Single-residue changes in a nanobody designed against a GRF-like zinc ribbon protein

Target, a GRF-like zinc ribbon domain-containing protein from Pleosporales: MTTSSTPAYPSRCRRCDSRVTLMFTRSNNRIGNAGRPYYKCLTCTKFLCFADSRGLDPSNPLCSCGIPSRRQISGPARCVPRGLHYVCSQGGCSFYSPMHGDYGQISLDEEIASLFIQLSFI

Starting nanobody (VHH): QVQLVESGGGSVQAGGSLRLSCAASGYTLSTNVVGWFRQAPGKEREGVAALDGGDGSTYYADSVKGRFTVSLDNAKNTVYLQMNSLKPEDTALYYCAATDTRGYDYEDADFYTYWGQGTQVTVSA

Modelled complex:
């Protein structure tokens, strides 16, 4: 079977036990996140995780929850613009790990970042 | 319980300055992301500026770059938005917001968990 399943996500908010709600990011988001599906607890107003498979890979580092993390790219305002990093894939912890190469955090130029978004690498 | 309280809003003439404050209780700003948003009448809420207290990264909307500066006072657990060279287009209700959700677009309100009640800024021509 080759189908990619929806990533496992919390069906309920860990803080208040309310059901989570599928939402979509605003159309003016940058770096390929416009209109992107995600799960949120409306009771706690807490963003949990994206609801797609972008950036997911079983070989990614484990987050503090013990599950493979999601690979992402930072925005232009970060210390390393378009820097690659990993976050918790299910919104269960605050794991954040920059992806390092020989000269510090790996950064993608805009053309490569666009390609990685097309391929769902980020 | 987390609480964010904005202050420092008011009325000024174009070209003037204001400094907004956002004091936090029940939440440590220095290890989290704090953002400033604004909403003008009849418009959608928009991200204005943000600070990641953990690594010092900042974000500014293009419309405010060079005029607005965000900063953090750890001892007071308070973030500031210094607004210089104000224009009538800056008239809006300004909100402070915070999140521990890192690695996402700082201008997107969808990633922020805690919100203040807002402080009004009015800039007359």
């Amino acid at each position: 079977m080759t189908t990619s399943s929806t990533p496992a996500y919390p069906s309920r908010c860990r803080r208040c036990d309310s059901r989570v709600t599928l939402m979509f990011t605003r159309s003016n988001n940058r770096i390929g996140n416009a209109g992107r599906p995600y799960y949120k607890c409306l009771t706690c107003t807490k963003f949990l995780c994206f609801a797609d498979s972008r950036g997911l890979d079983p070989s990614n580092p484990l987050c503090s929850c013990g599950i493979p993390s999601r690979r992402q790219i930072s925005g232009p305002a970060r210390c390393v613009p378009r820097g690659l990093h990993y976050v918790c894939s299910q919104g269960g912890c605050s794991f954040y790990s920059p992806m390092h190469g020989d000269y510090g955090q790996i950064s993608l130029d805009e053309e490569i970042a666009s390609l990685f978004i097309q391929l769902s690498f980020i | 319980q987390v609480q964010l309280v904005e202050s420092g809003g008011g009325s000024v003439q174009a070209g003037g300055s204001l400094r907004l404050s956002c004091a936090a209780s029940g939440y440590t700003l220095s290890t989290n992301v704090v953002g400033w948003f604004r909403q003008a009448p009849g418009k959608e809420r928009e991200g204005v500026a943000a600070l990641d207290g953990g690594d010092g990264s900042t974000y500014y909307a293009d419309s405010v770059k060079g005029r607005f500066t965000v900063s953090l006072d750890n001892a007071k657990n308070t973030v500031y938005l210094q607004m210089n060279s104000l224009k009538p287009e800056d008239t809006a209700l300004y909100y402070c917001a915070a999140t521990d959700t890192r690695g996402y677009d700082y201008e997107d309100a969808d990633f922020y968990t805690y919100w203040g009640q807002g402080t009004q800024v009015t800039v007359s021509a």

The site on the target combines a hydrophobic strand surface (Tyr38, Phe47, Phe50, Val87, Tyr96) with polar Gln72 and His85 and the basic residues Arg15, Arg26, Arg30, Lys46 and Arg78. The binder meets it mainly through CDR3, while CDR2 lies along the target loop from Ala77 to Cys79 and framework Glu44 pairs with target Arg26. Numbering is sequential along each chain and follows no antibody scheme.

All structures here are modelled, so every effect on binding should be read as a prediction. Each mutant is compared with the working design, the best sequence up to that point, which is initially the starting nanobody.

1. D55Q, in CDR2, is predicted to be damaging. Binder Asp55 forms a salt bridge with target Arg78 and rests against target Cys79, whereas glutamine lies against target Tyr96 instead. Nearby, binder Ser57 also stops packing against Arg78. A looser hold on this target loop may contribute, and the aspartate is retained.

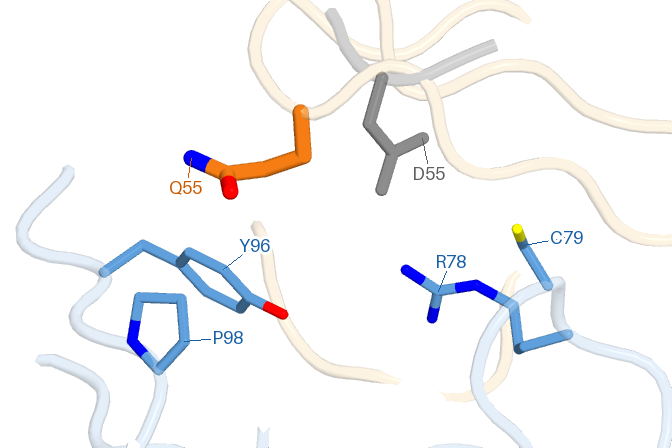
D55Q, with the old side chain in gray, the new one in orange, and target Arg78, Cys79 and Tyr96 in blue. The close-ups each come from a single predicted structure, whose polar contacts are dashed; the text follows the consensus of the predictions, so the two can differ.

2. With Y104H, in CDR3, the modelled interface deteriorates. Binder Tyr104 sits against target Phe47, Phe50 and Gln72 and hydrogen-bonds to the last, while histidine only grazes Gln72. The smaller, more polar ring probably leaves the two phenylalanines poorly covered.

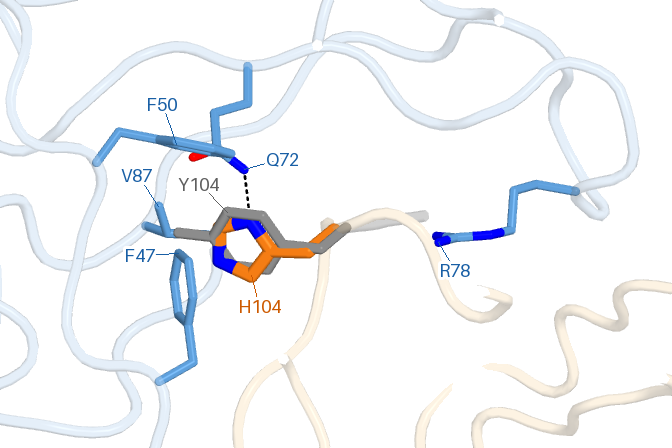
Y104H with target Phe47, Phe50 and Gln72.

3. The CDR3 mutant T113L ranks worse. Threonine and leucine both make a backbone hydrogen bond to target Thr45 and lie against target Lys46, so the contacts do not explain the difference.

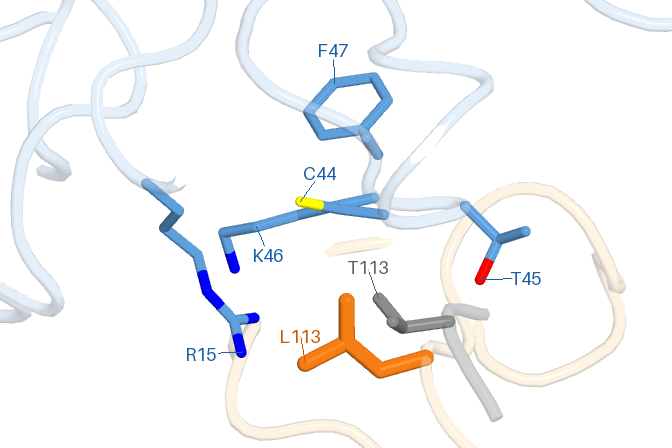
T113L beside target Thr45 and Lys46.

4. Y59V, in CDR2, is predicted to be tolerated, with about the same rank. Valine keeps the tyrosine's contact with target Ala77 and adds one with target Arg78. Elsewhere, binder Asp105 gains a salt bridge to target Arg30, while binder Tyr104 loses its hydrogen bond to target Gln72. The aromatic ring appears dispensable here, but the change brings no clear gain and is not carried forward.

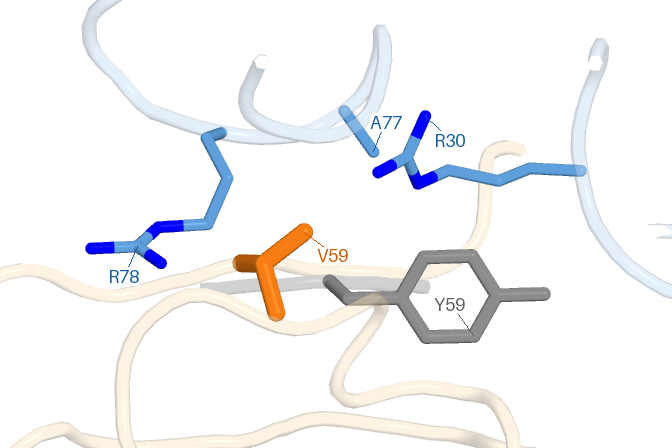
Y59V near target Ala77 and Arg78.

5. D105R, a charge reversal in CDR3, ranks far worse. Binder Asp105 makes only glancing contact with target Asn29, Arg30 and Asn33, yet the arginine mutant cannot be placed reliably on the target. Repulsion from Arg30 and the generally basic site is a plausible cause, although there is no dependable structure against which to check it.

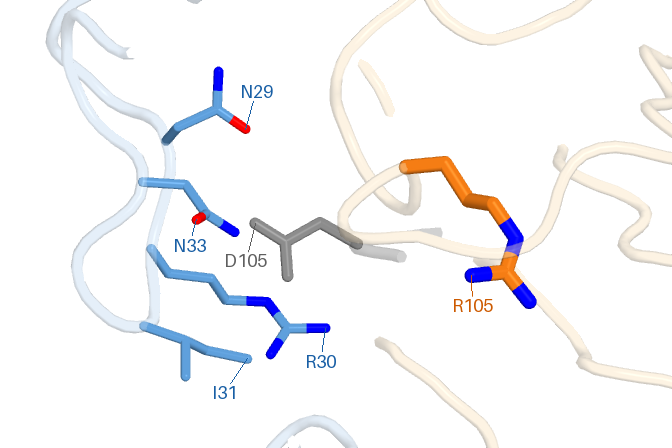
The site of D105R, with target Asn29, Arg30 and Asn33.

6. The modelled interface deteriorates with the CDR3 change G103S. The backbone of binder Gly103 hydrogen-bonds to target His85, whereas serine lacks this bond and merely brushes target Arg78. The adjacent binder Tyr104 also loses its contact with target Phe47 and its hydrogen bond to target Gln72. Even a small side chain seems to disturb how this stretch of the loop sits.

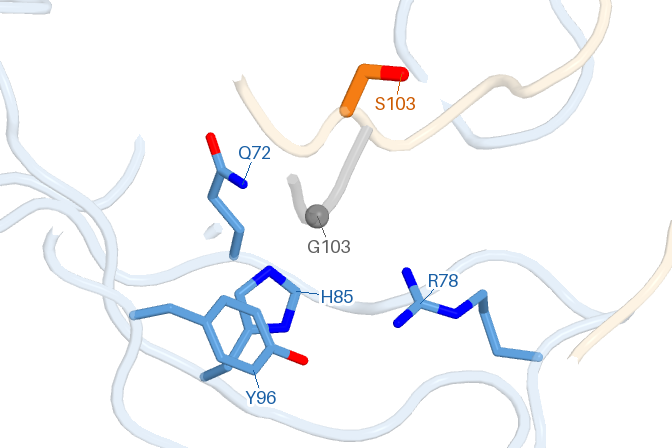
G103S with target Gln72, Arg78 and His85.

7. F111G, in CDR3, is predicted to be severely damaging. Binder Phe111 lies against target Phe47 and Phe50, and with glycine in its place no trustworthy binding arrangement emerges. Removing the ring presumably takes away a hydrophobic anchor, and glycine may also make the loop more flexible.

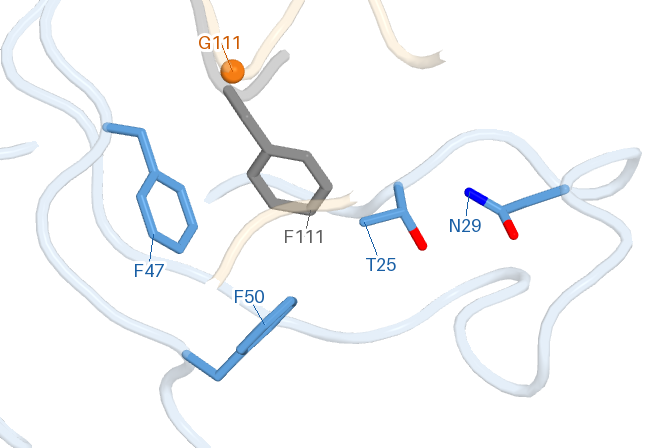
The site of F111G, with target Phe47 and Phe50.

8. With D110I, also in CDR3, the modelled interface improves. Binder Asp110 both touches and hydrogen-bonds to target Tyr38, and isoleucine keeps only the packing. A nonpolar side chain probably suits this aromatic surface better than a carboxylate, which is costly to withdraw from water. The gain comes despite losses elsewhere, including the contacts of binder Tyr59 with target Ala77 and binder Thr113 with target Lys46. D110I enters the working design.

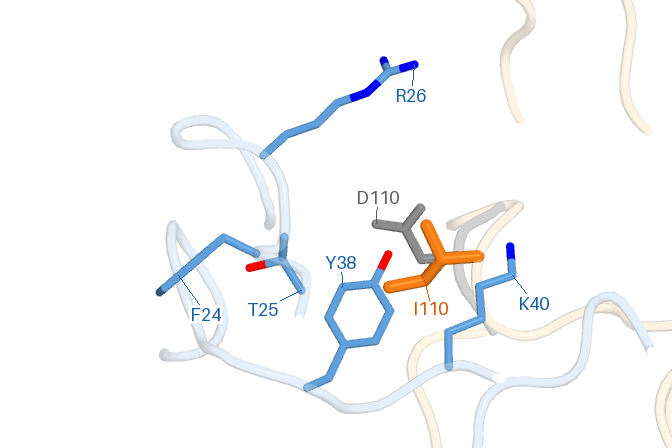
D110I near target Thr25, Tyr38 and Lys40.

9. D55M ranks about the same as the new working design. Methionine gives up the salt bridge to target Arg78 and settles against target Tyr96, and binder Asp52 loses its own bridge to that arginine. In return, binder Tyr59 and Thr101 pick up contacts with target Ala77 and Phe47, respectively. Nonpolar packing may offset the lost charge pairs. The change is not kept.

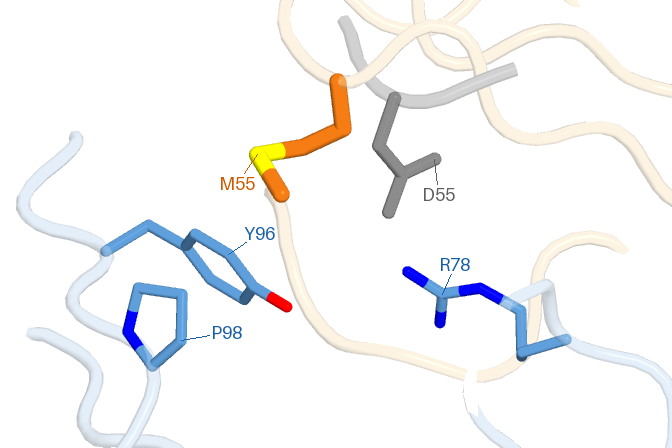
D55M with target Arg78, Tyr96 and Pro98.

10. D55N, at the same CDR2 position, ranks worse. Asparagine has nearly the shape of aspartate but no charge, and the salt bridge to target Arg78 dwindles to a marginal contact. Together with D55Q and D55M, this suggests that the charge is useful, and that a hydrophobic side chain can make up for its loss where a polar amide cannot.

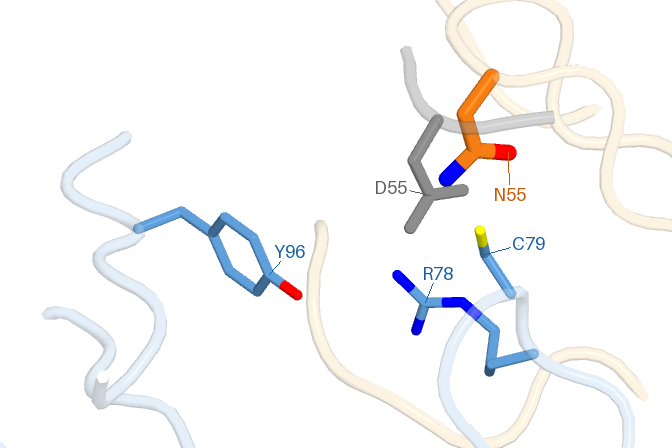
D55N with target Arg78, Cys79 and Tyr96.

11. Y104L causes the modelled interface to deteriorate sharply. In the working design, binder Tyr104 spans target Phe47, Phe50, Gln72 and Val87, of which leucine reaches only the phenylalanines. New packing by binder Thr101 and Ile110 does not compensate. Since histidine also ranks below tyrosine, the position seems to need a large aromatic side chain, with neither hydrophobicity nor a small ring being enough.

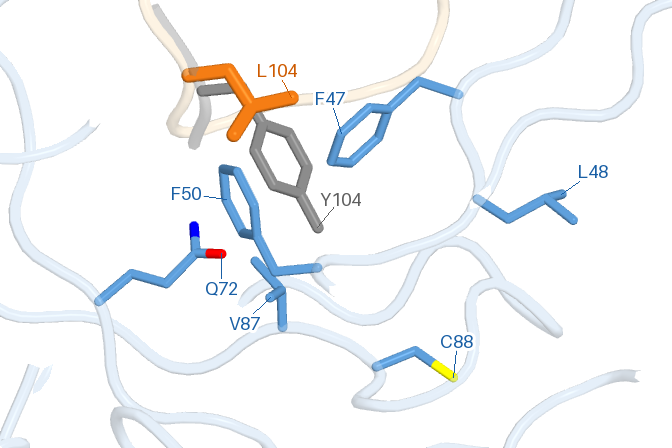
Y104L among target Phe47, Phe50, Gln72 and Val87.

12. The G103F change is predicted to be damaging. Phenylalanine preserves the backbone hydrogen bonds that binder Gly103 now makes to target Gln72 and His85, and it adds packing against target Val87 and Tyr96. These contacts do not account for the result. One possibility is that the loop adopts a conformation that is comfortable only for glycine.

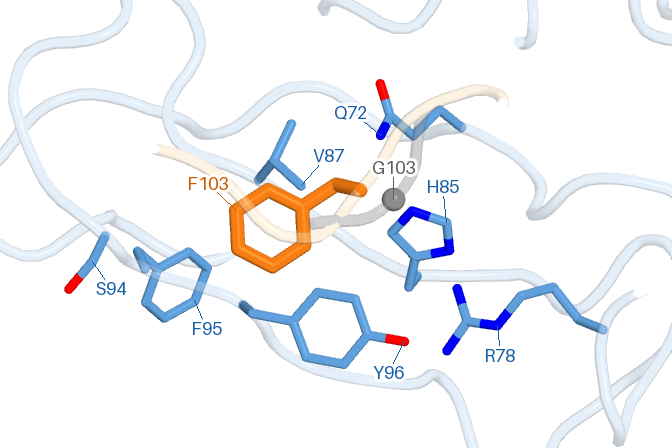
G103F with target Gln72, His85, Val87 and Tyr96.

13. S57G, in CDR2, leaves the ranking essentially unchanged. Binder Ser57 touches target Arg78 and Cys79, hydrogen-bonding to the former and to the backbone of the latter, while glycine hardly reaches either. Binder Tyr59 regains its contact with target Ala77. The serine's bonds may be worth little more than the bonds to water they replace. Ser57 stays in the working design.

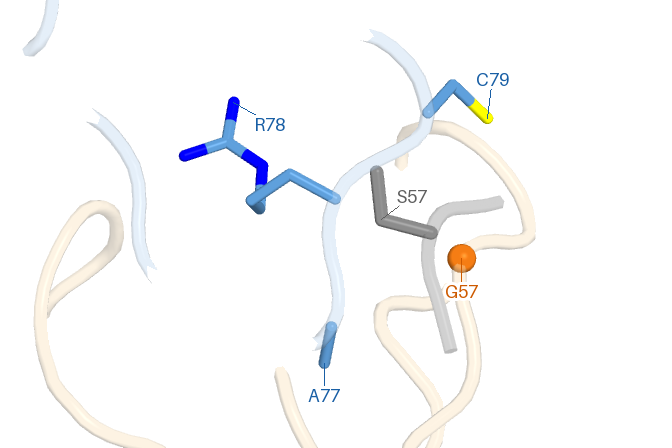
S57G beside target Ala77, Arg78 and Cys79.

14. Y106L, in CDR3, is predicted to be advantageous. Leucine drops the tyrosine's hydrogen bond to target Arg78 but still lies against that residue, and the backbone of binder Tyr104 now bonds to it. Binder Ile110 gains contact with target Thr25, as does binder Thr113 with target Lys46. The smaller side chain may let the loop seat more closely. Y106L joins D110I in the working design.

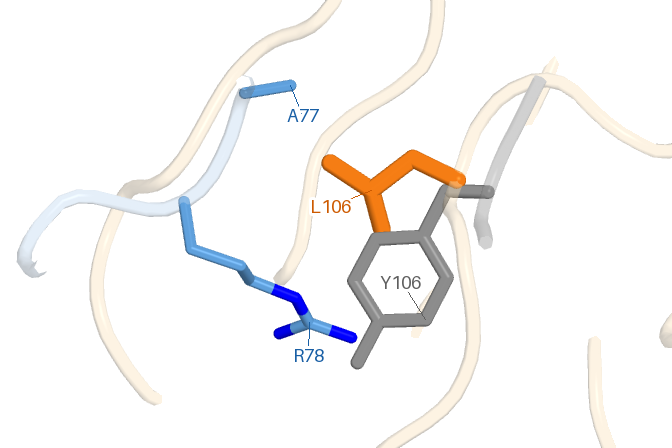
Y106L beside target Ala77 and Arg78.

15. The I110Q mutant ranks worse. Binder Ile110 contacts target Thr25 and Tyr38, and glutamine retains only Tyr38. Isoleucine thus outranks both a charged and a neutral polar residue here, which suggests that its benefit comes from nonpolar packing and not simply from the absence of a charge.

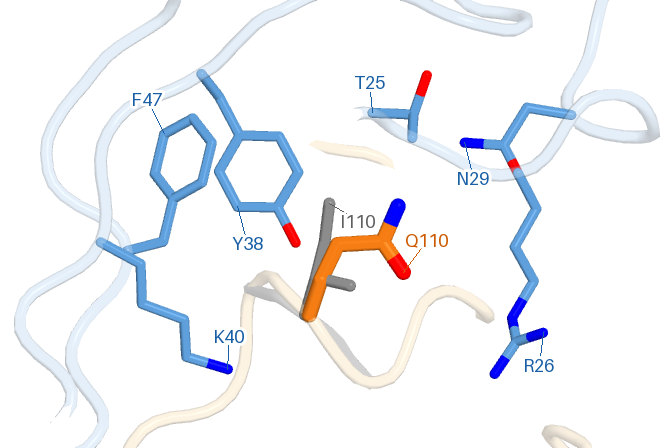
I110Q with target Thr25, Tyr38 and Phe47.

16. G103L is predicted to be strongly damaging. Leucine leans on target Ser94 and Tyr96, but the glycine's backbone bonds to target Gln72 and His85 are gone. The disturbance extends along CDR3, where binder Tyr104 leaves target Phe50, binder Asp105 loses a hydrogen bond to target Asn33, and binder Ile110 leaves target Thr25. With serine, phenylalanine and leucine all ranking below glycine, this position appears to accommodate side chains poorly.

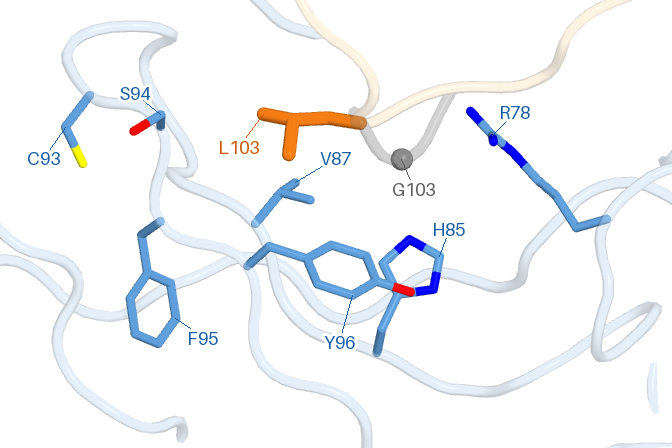
G103L near target His85, Ser94 and Tyr96.

17. The CDR3 change D100G is predicted to be tolerated, ranking level with the working design. The salt bridge from binder Asp100 to target Lys46 disappears, leaving only a faint contact with target Ser94, and binder Thr113 loses its backbone bond to target Thr45. The contacts do not show why these losses cost so little, though salt bridges open to solvent often contribute weakly. The change is not adopted.

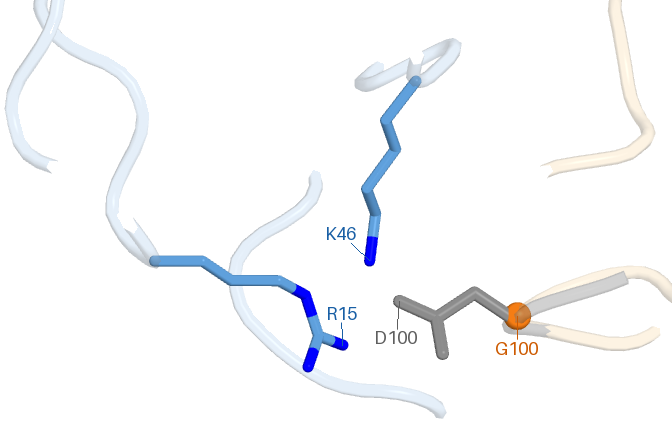
D100G with target Arg15 and Lys46.

18. G53P, in CDR2, ranks better and is carried forward. Neither glycine nor proline makes a persistent contact with the target. Elsewhere, binder Asp105 loses its hydrogen bond to target Asn33 and binder Ile110 its contact with target Thr25, so the contacts offer no explanation for the gain. Proline restricts the backbone and may hold CDR2 in a shape suited to the site.

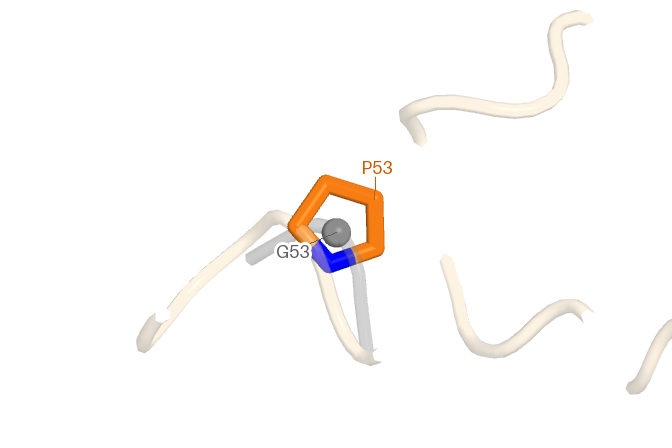
G53P, with no target residue near enough to be drawn.

The best design overall carries G53P, Y106L and D110I. It ranks far better than the starting nanobody, and its interface is predicted with confidence.

Final sequence: QVQLVESGGGSVQAGGSLRLSCAASGYTLSTNVVGWFRQAPGKEREGVAALDPGDGSTYYADSVKGRFTVSLDNAKNTVYLQMNSLKPEDTALYYCAATDTRGYDLEDAIFYTYWGQGTQVTVSA

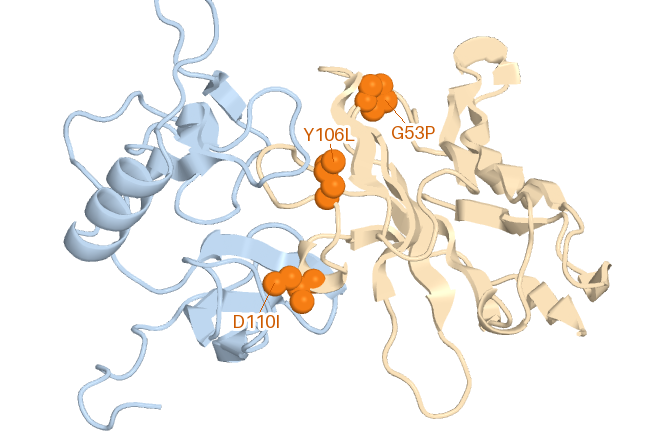
The whole final complex, with the target in pale blue, the binder in pale orange, and the side chains changed by G53P, Y106L and D110I as orange spheres.

Against this target, the predictions favor a CDR3 that covers the hydrophobic strand surface. Large aromatic side chains at binder positions 104 and 111 appear to carry the interface by packing against target Phe47 and Phe50. Glycine is preferred at binder position 103, where the backbone bonds to target Gln72 and His85. Aliphatic residues are favored at binder position 110, where isoleucine meets target Tyr38 and Phe47, and at 106, where leucine outranks tyrosine. Proline is favored at binder position 53, possibly through its effect on loop shape.

Around this core, the predictions favor keeping certain acidic residues opposite the target's arginines. Binder Asp105 pairs with target Arg30 in the final model, and binder Asp55 with target Arg78, although methionine is an even trade at 55. Binder Ser57, Tyr59 and Asp100 each tolerate the smaller residue tried, so a visible contact is not necessarily an important one. The changes predicted to be worth avoiding are a side chain at binder position 103, a smaller residue at 104 or 111, a positive charge at 105, a polar residue at 110, a neutral amide at 55 and leucine at 113.